# Designing a nanobody against PRTRC system protein C

The target is bacterial PRTRC system protein C, or possibly one domain of it: MTKPSEITVTEVQRKFIYEGRELADFNPELGAEDIKKMHAMTIPELASAVVEGPELKDGAHVYTFKKRLGTKG

The starting binder is a nanobody, numbered sequentially along its chain: QVKLQESGGGLVQPGGSLRLSCASSVPVSSFFFMGWYRQAPGKQRELVAGIFSGGNTMYADSVKGRFTISRDDAKNTVFLQMNSLTTEDTAVYYCNAIEERYGTYTNYWGQGTQVTVSS

Computed backbone of the complex, before any changes:
């Protein structure tokens, strides 16, 4: 892993969506739950959020983070 | 050129302790996040512990209360104190640093250091 050994194989990109905005993918070696946990450091409500997806959209795997609410927003 | 060098791995008995070090060729305070990952044979690499530039930390559930990550800006080094080790902690441990520039995140990895917990 210490060299640029990413081969020419095209990987499907990931996107993380929260309330209509795209959150950064900090590390492709992390699963979506861990990416959510990292974002929870600056967006505390994500700590209890659920990860939905992925859905394939426009060539990307889209994960959606949803707050746990008693009612729909 | 960012370079990360791990040290401190080795053989230890169950219940023992080790302290891993990750020395950086650039100031560790400049990274968005530094962390330790581990990979046992036949398993996926997993995040063990991490520290953000602001000082907040995160830990895998399996190591909470036993492992402590810390950062020493003067030494350009991140440490992982590993206490109460079990055989389940046996793995190659990798240092990771994430640099953020203009919304782009670049990951750097060390070569790894072997930790073996065995009687």
């Amino acid at each position: 892993m210490t060299k640029p050994s990413e081969i020419t194989v095209t990987e499907v990109q990931r996107k993380f969506i929260y309330e209509g905005r795209e959150l950064a993918d900090f590390n492709p070696e992390l699963g979506a739950e861990d990416i959510k946990k990292m974002h929870a450091m600056t967006i505390p409500e994500l700590a209890s959020a659920v990860v939905e997806g992925p859905e394939l959209k426009d060539g990307a795997h889209v994960y959606t983070f949803k707050k746990r609410l008693g009612t729909k927003g | 050129q960012v370079k990360l060098q791990e040290s401190g791995g080795g053989l230890v008995q169950p219940g023992g302790s080790l302290r891993l070090s990750c020395a950086s060729s650039v100031p560790v305070s400049s990274f968005f996040f530094m962390g330790w990952y581990r990979q046992a044979p036949g398993k996926q690499r997993e995040l063990v512990a991490g520290i953000f530039s602001g000082g907040n930390t995160m830990y895998a559930d399996s190591v909470k209360g036993r492992f402590t990550i810390s950062r020493d800006d003067a030494k350009n080094t991140v440490f992982l104190q590993m206490n109460s080790l079990t055989t389940e902690d046996t793995a190659v441990y990798y240092c990771n640093a994430i640099e953020e520039r203009y919304g782009t995140y670049t990951n750097y990895w060390g070569q790894g250091t072997q930790v073996t917990v065995s009687s």

All structures and outcomes here are computed predictions, not measurements.

## Candidate 1: positions 105 and 107

The first candidate changes Y to R at position 105 and N to R at position 107, both in the binder's CDR3. Y105 rests against target A24 and F26, while N107 hydrogen-bonds to target N27 and the F26 backbone.

Together, the substitutions sharply reduce predicted affinity, and the starting design remains the baseline. The candidate has no reliable bound arrangement. Long, charged arginines may be poor replacements for a flat ring and a compact amide, though their effects cannot be separated.

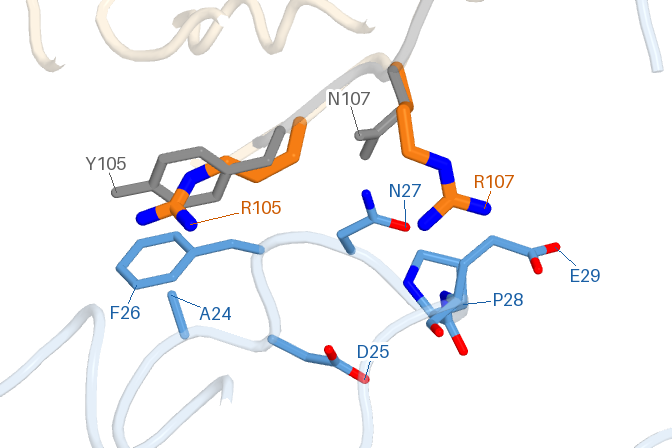
Y to R at positions 105 and 107, overlaid on the earlier pose near target A24 through E29, with old side chains gray, new ones orange and target residues blue. Only one of the repeated predictions is pictured each time, with dashes for its possible hydrogen bonds; only those that persist from model to model count as bonds in the text.

## Candidate 2: positions 31 and 52

Next come F to L at position 31 in CDR1 and F to N at position 52 in CDR2. F31 has no persistent target contact, while F52 lies against the target's helical M38 and M41.

Carrying both, the binder is predicted to bind better and becomes the baseline. L31 makes no lasting contact, and N52 keeps only M41. Binder F33 gains M41 and framework R45 forms a salt bridge with target E29, while binder M58 loses M38 and I98 loses F26. A smaller residue at 52 may let the surfaces settle differently, but neither substitution is tested alone.

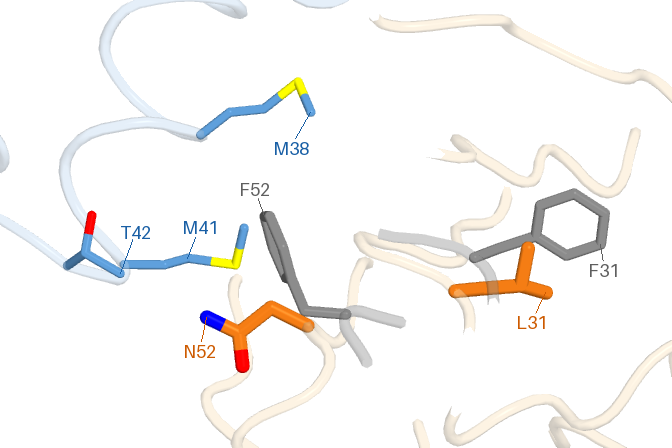
F to N at position 52 and F to L at position 31, shown with target M38, M41 and T42.

## Candidate 3: position 56

This candidate changes N to W at position 56 in CDR2, where the asparagine only grazes target M41.

Predicted affinity after the substitution is reduced, so it is dropped. W56 also just brushes M41. The large ring adds no real packing, and the contacts do not explain the loss.

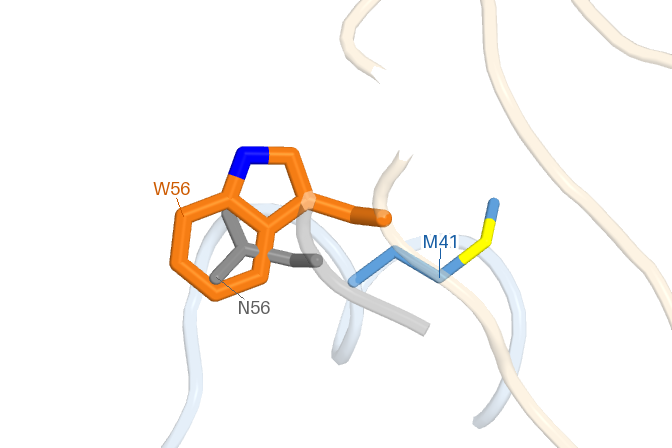
N to W at position 56, beside target M41.

## Candidate 4: position 33

The substitution is F to L at position 33 in CDR1. The phenylalanine sits against target M38 and M41.

The change is roughly neutral for predicted affinity, and the baseline keeps F33. L33 reaches both methionines, while binder I98 regains target F26 and N52 loses M41. Flexible, nonpolar methionines can mould around different shapes, which may be why an aromatic ring is dispensable here.

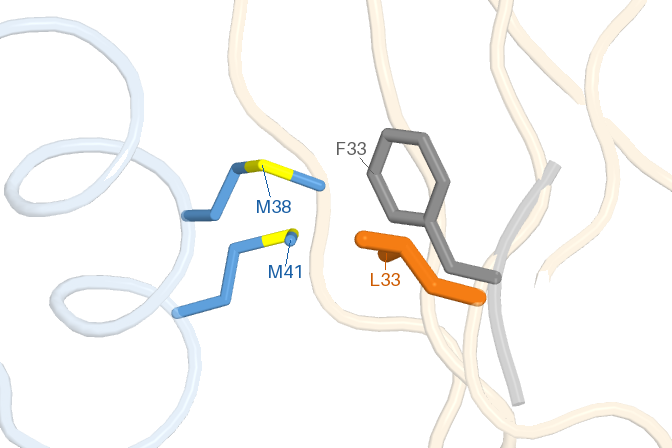
F to L at position 33, with target M38 and M41.

## Candidate 5: position 50

Here the change is G to P at position 50 in CDR2. Glycine, lacking a side chain, makes only glancing contact with target M41.

With proline, the binder is expected to bind better than the baseline, and the substitution is carried forward. P50 nestles against target M38 and M41, and binder F33 and I98 both gain contact with target F26. The compact nonpolar ring probably fills space that glycine leaves empty, and it may also stiffen the backbone.

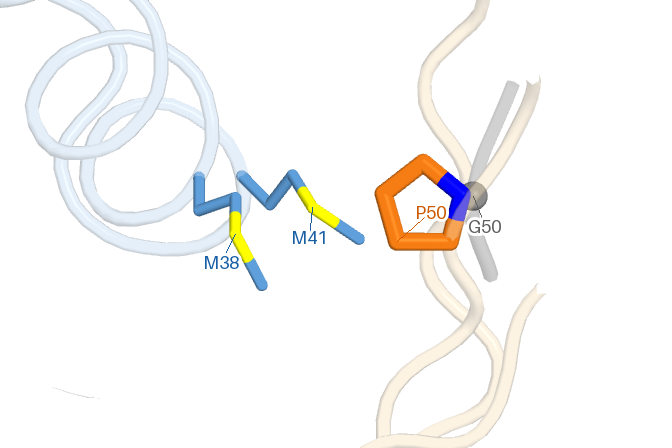
G to P at position 50, with target M38 and M41.

## Candidate 6: position 33

This candidate changes F to K at position 33, whose ring now touches target F26, M38 and M41.

Computed affinity falls steeply, and F33 stays. K33 reaches the same residues, but binder Y37 loses its hydrogen bond to target N27, L47 loses M38 and M58 loses M41. Since leucine is tolerated, the likely problem is placing a charge among nonpolar side chains, which cannot replace the water it would shed.

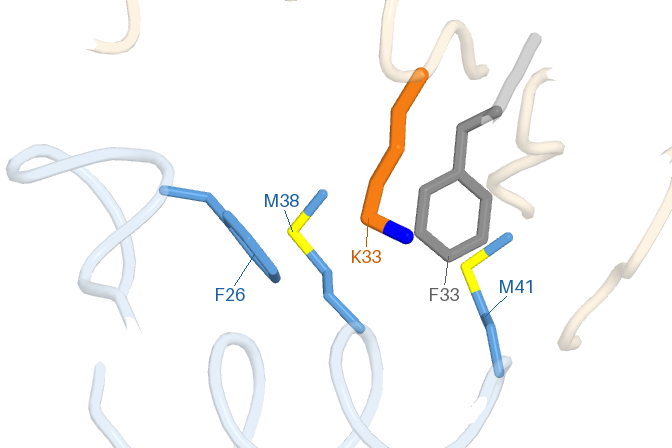
F to K at position 33, with target F26, M38 and M41.

## Candidate 7: position 98

The substitution is I to M at position 98 in CDR3, where isoleucine leans on target F26.

It greatly reduces predicted affinity and is not kept. M98 still touches F26, so the contacts alone do not account for the drop. One possibility is that the site favors isoleucine's branched, less flexible shape.

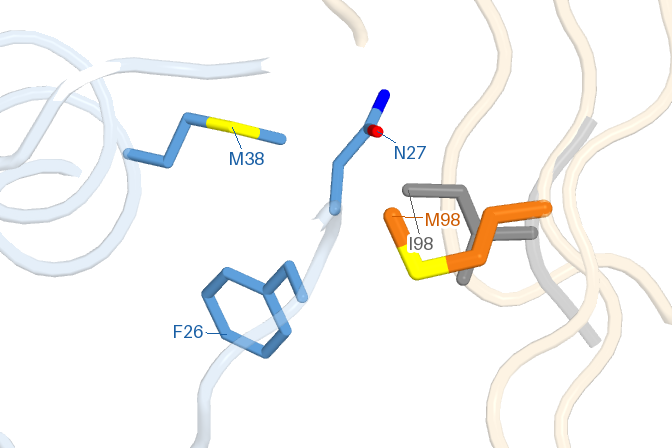
I to M at position 98, near target F26, N27 and M38.

## Candidate 8: position 105

Next is Y to E at position 105, replacing the CDR3 ring that rests on target A24 and F26.

Carrying glutamate, the binder is predicted to bind far worse, and the baseline stands. E105 only skims target A24, D25 and F26. Losing the ring's broad surface probably matters, and a negative charge near D25 may add to the cost.

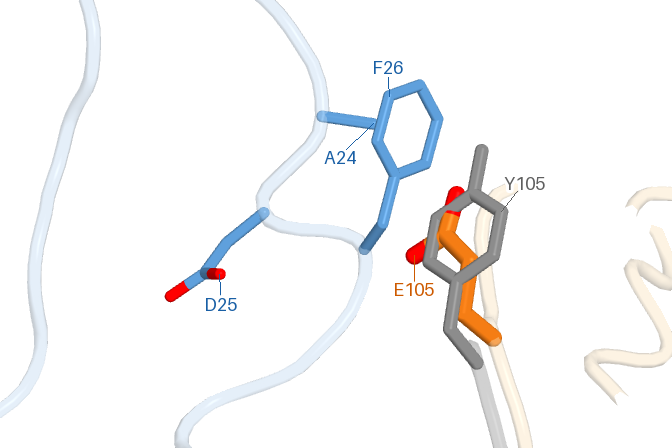
Y to E at position 105, with target A24, D25 and F26.

## Candidate 9: position 51

This candidate changes I to L at position 51 in CDR2. The isoleucine has only marginal contact with target M41.

Modelled affinity is much reduced, so I51 stays. L51 has no consistent target contact, but losing so faint a touch hardly explains the result. This position usually points into a nanobody's core, so its shape may help to place the neighboring P50 and N52.

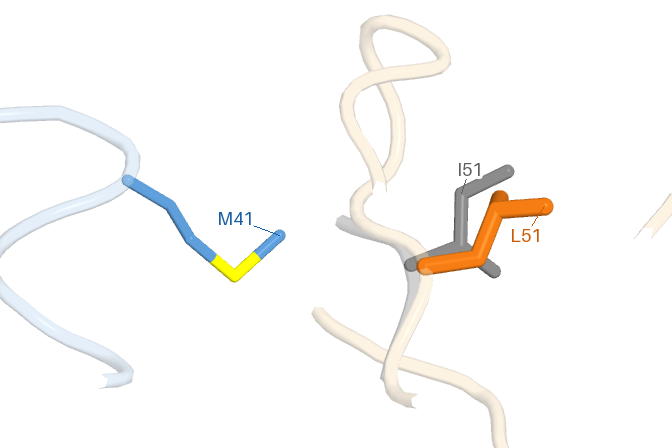
I to L at position 51, near target M41.

## Candidate 10: positions 50 and 100

The changes are P to G at position 50 and E to A at position 100 in CDR3. P50 contacts target M38 and M41, while E100 has no regular partner on the target.

The pair strongly lowers predicted affinity and is discarded. G50 merely grazes M41, and A100 makes no stable contact. Binder F33 loses target F26, L47 loses M38 and N56 loses M41. This fits the benefit of proline in candidate 5, although the alanine may also contribute.

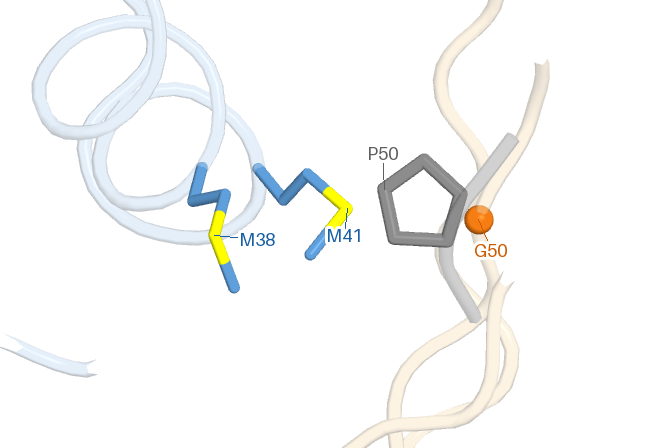
P to G at position 50, with target M38 and M41.

## Candidate 11: positions 56 and 98

This candidate combines N to F at position 56 with I to V at position 98. In the current baseline, N56 lies against target M41 and I98 against target F26.

With both, the binder is expected to bind worse, and neither is kept. F56 maintains contact with M41, but the shorter V98 scarcely reaches F26. Weaker packing at 98 is a plausible cause, yet an aromatic residue at 56 is also unfavorable in candidate 3, so either could be responsible.

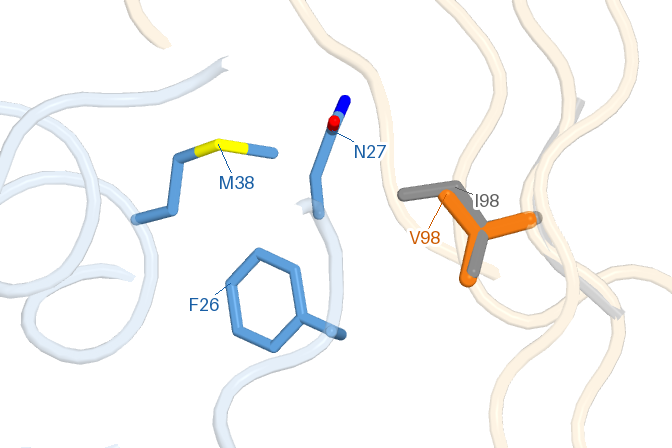
I to V at position 98, near target F26, N27 and M38.

## Candidate 12: position 98

Here I to N at position 98 replaces the nonpolar side chain touching target F26 with an amide.

Predicted affinity is reduced, and the baseline keeps isoleucine. N98 hydrogen-bonds to the F26 backbone, while binder F33 loses target M41. The new bond apparently does not make up for the lost packing. Because methionine fares worse still, shape seems to matter here beyond simple hydrophobicity.

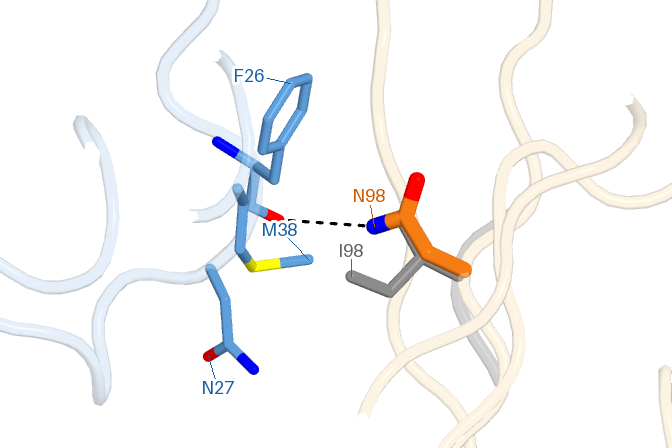
I to N at position 98, near target F26, N27 and M38.

## Candidate 13: positions 51 and 52

The substitutions are I to T at position 51 and N to F at position 52. I51 brushes target M41, and N52 sits against it.

They cause a large loss of predicted affinity and are dropped. No dependable binding geometry emerges. Position 51 is already sensitive to leucine, and the restored F52 might crowd P50, which the starting design lacks. The two explanations cannot be told apart.

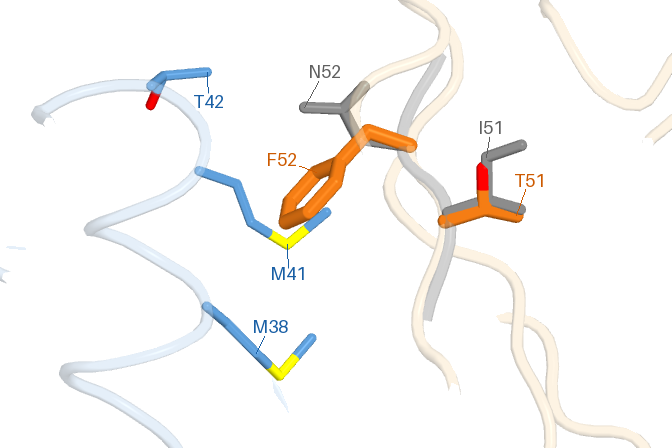
N to F at position 52 and I to T at position 51, overlaid on the earlier pose with target M38, M41 and T42.

## Candidate 14: position 105

This candidate changes Y to F at position 105, removing the hydroxyl from the ring that meets target A24 and F26.

Carrying phenylalanine, the binder is predicted to bind about like the baseline, which retains Y105. F105 keeps both contacts. Set beside the glutamate result, this suggests that the ring does the work and the hydroxyl adds little.

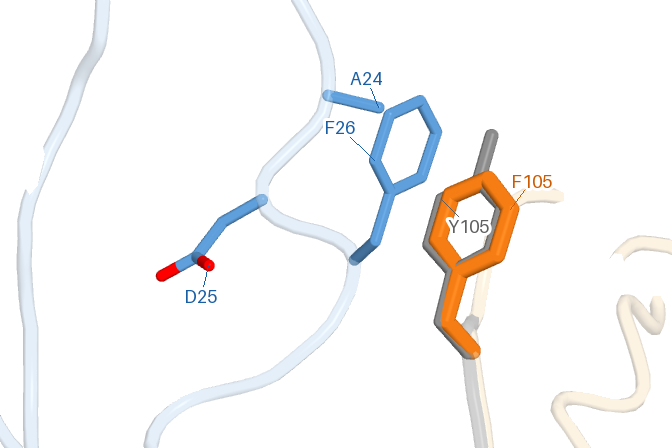
Y to F at position 105, with target A24, D25 and F26.

## Candidate 15: position 32

Next is F to D at position 32 in CDR1, where the ring lies against target F26.

Computed affinity is improved, and this candidate becomes the baseline. D32 makes no sustained target contact, so the contacts do not explain the gain. With binder F33, I98 and Y105 also touching F26, the ring at 32 may simply be unnecessary.

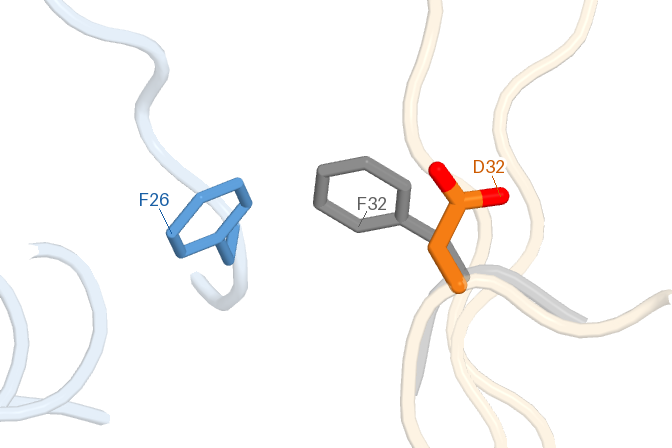
F to D at position 32, near target F26.

## Candidate 16: position 104

The substitution is T to I at position 104, a CDR3 residue with no persistent target contact.

It leaves predicted affinity essentially unchanged, and T104 is retained. I104 also stays clear of the target, so its extra nonpolar surface presumably has nothing to engage.

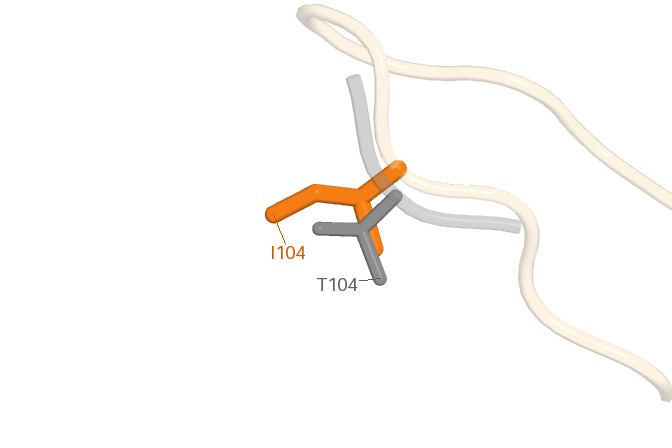
T to I at position 104, with no target residue close enough to be drawn.

## The final design and what the target favors

The best design is candidate 15, carrying F to L at position 31, F to D at position 32, G to P at position 50 and F to N at position 52. It is predicted to bind far better than the starting design, with a confidently modelled interface.

Its sequence is: QVKLQESGGGLVQPGGSLRLSCASSVPVSSLDFMGWYRQAPGKQRELVAPINSGGNTMYADSVKGRFTISRDDAKNTVFLQMNSLTTEDTAVYYCNAIEERYGTYTNYWGQGTQVTVSS

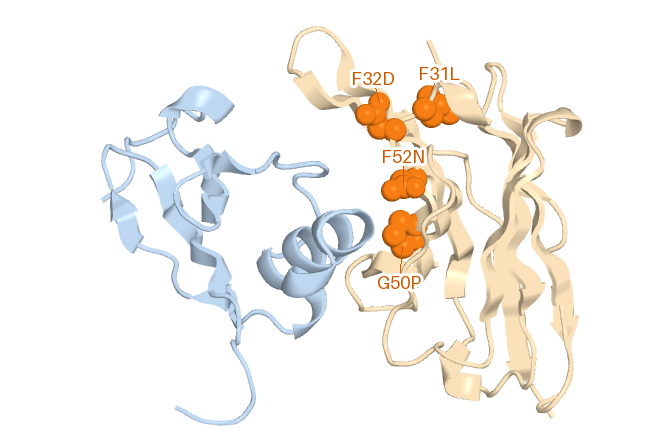
The final complex, with the target pale blue, the binder pale orange and side chains that differ from the start as orange spheres.

The predictions favor compact, uncharged packing against the target's helical M38 and M41. Proline suits binder position 50, and phenylalanine or leucine suits 33. Binder N52, N56 and M58 surround M41, with M58 also reaching target K37, while framework L47 meets target L30, D34 and M38.

Along the target's loop, the predictions favor isoleucine at binder position 98 against F26 and an aromatic ring at 105 against A24 and F26. Polar contacts complete the modelled interface: binder N107 hydrogen-bonds to target N27 and the F26 backbone, Y37 hydrogen-bonds to N27, and R45 pairs with target E29, which W109 also touches. These positions are not varied singly, so their individual importance is uncertain.

The predictions argue against lysine at binder position 33, glutamate at 105, paired arginines at 105 and 107, and bulky rings at 56. They also disfavor replacing I51 or I98, even with similar side chains. Away from direct contact there can be more freedom: aspartate is favored over phenylalanine at 32, and 104 accepts threonine or isoleucine.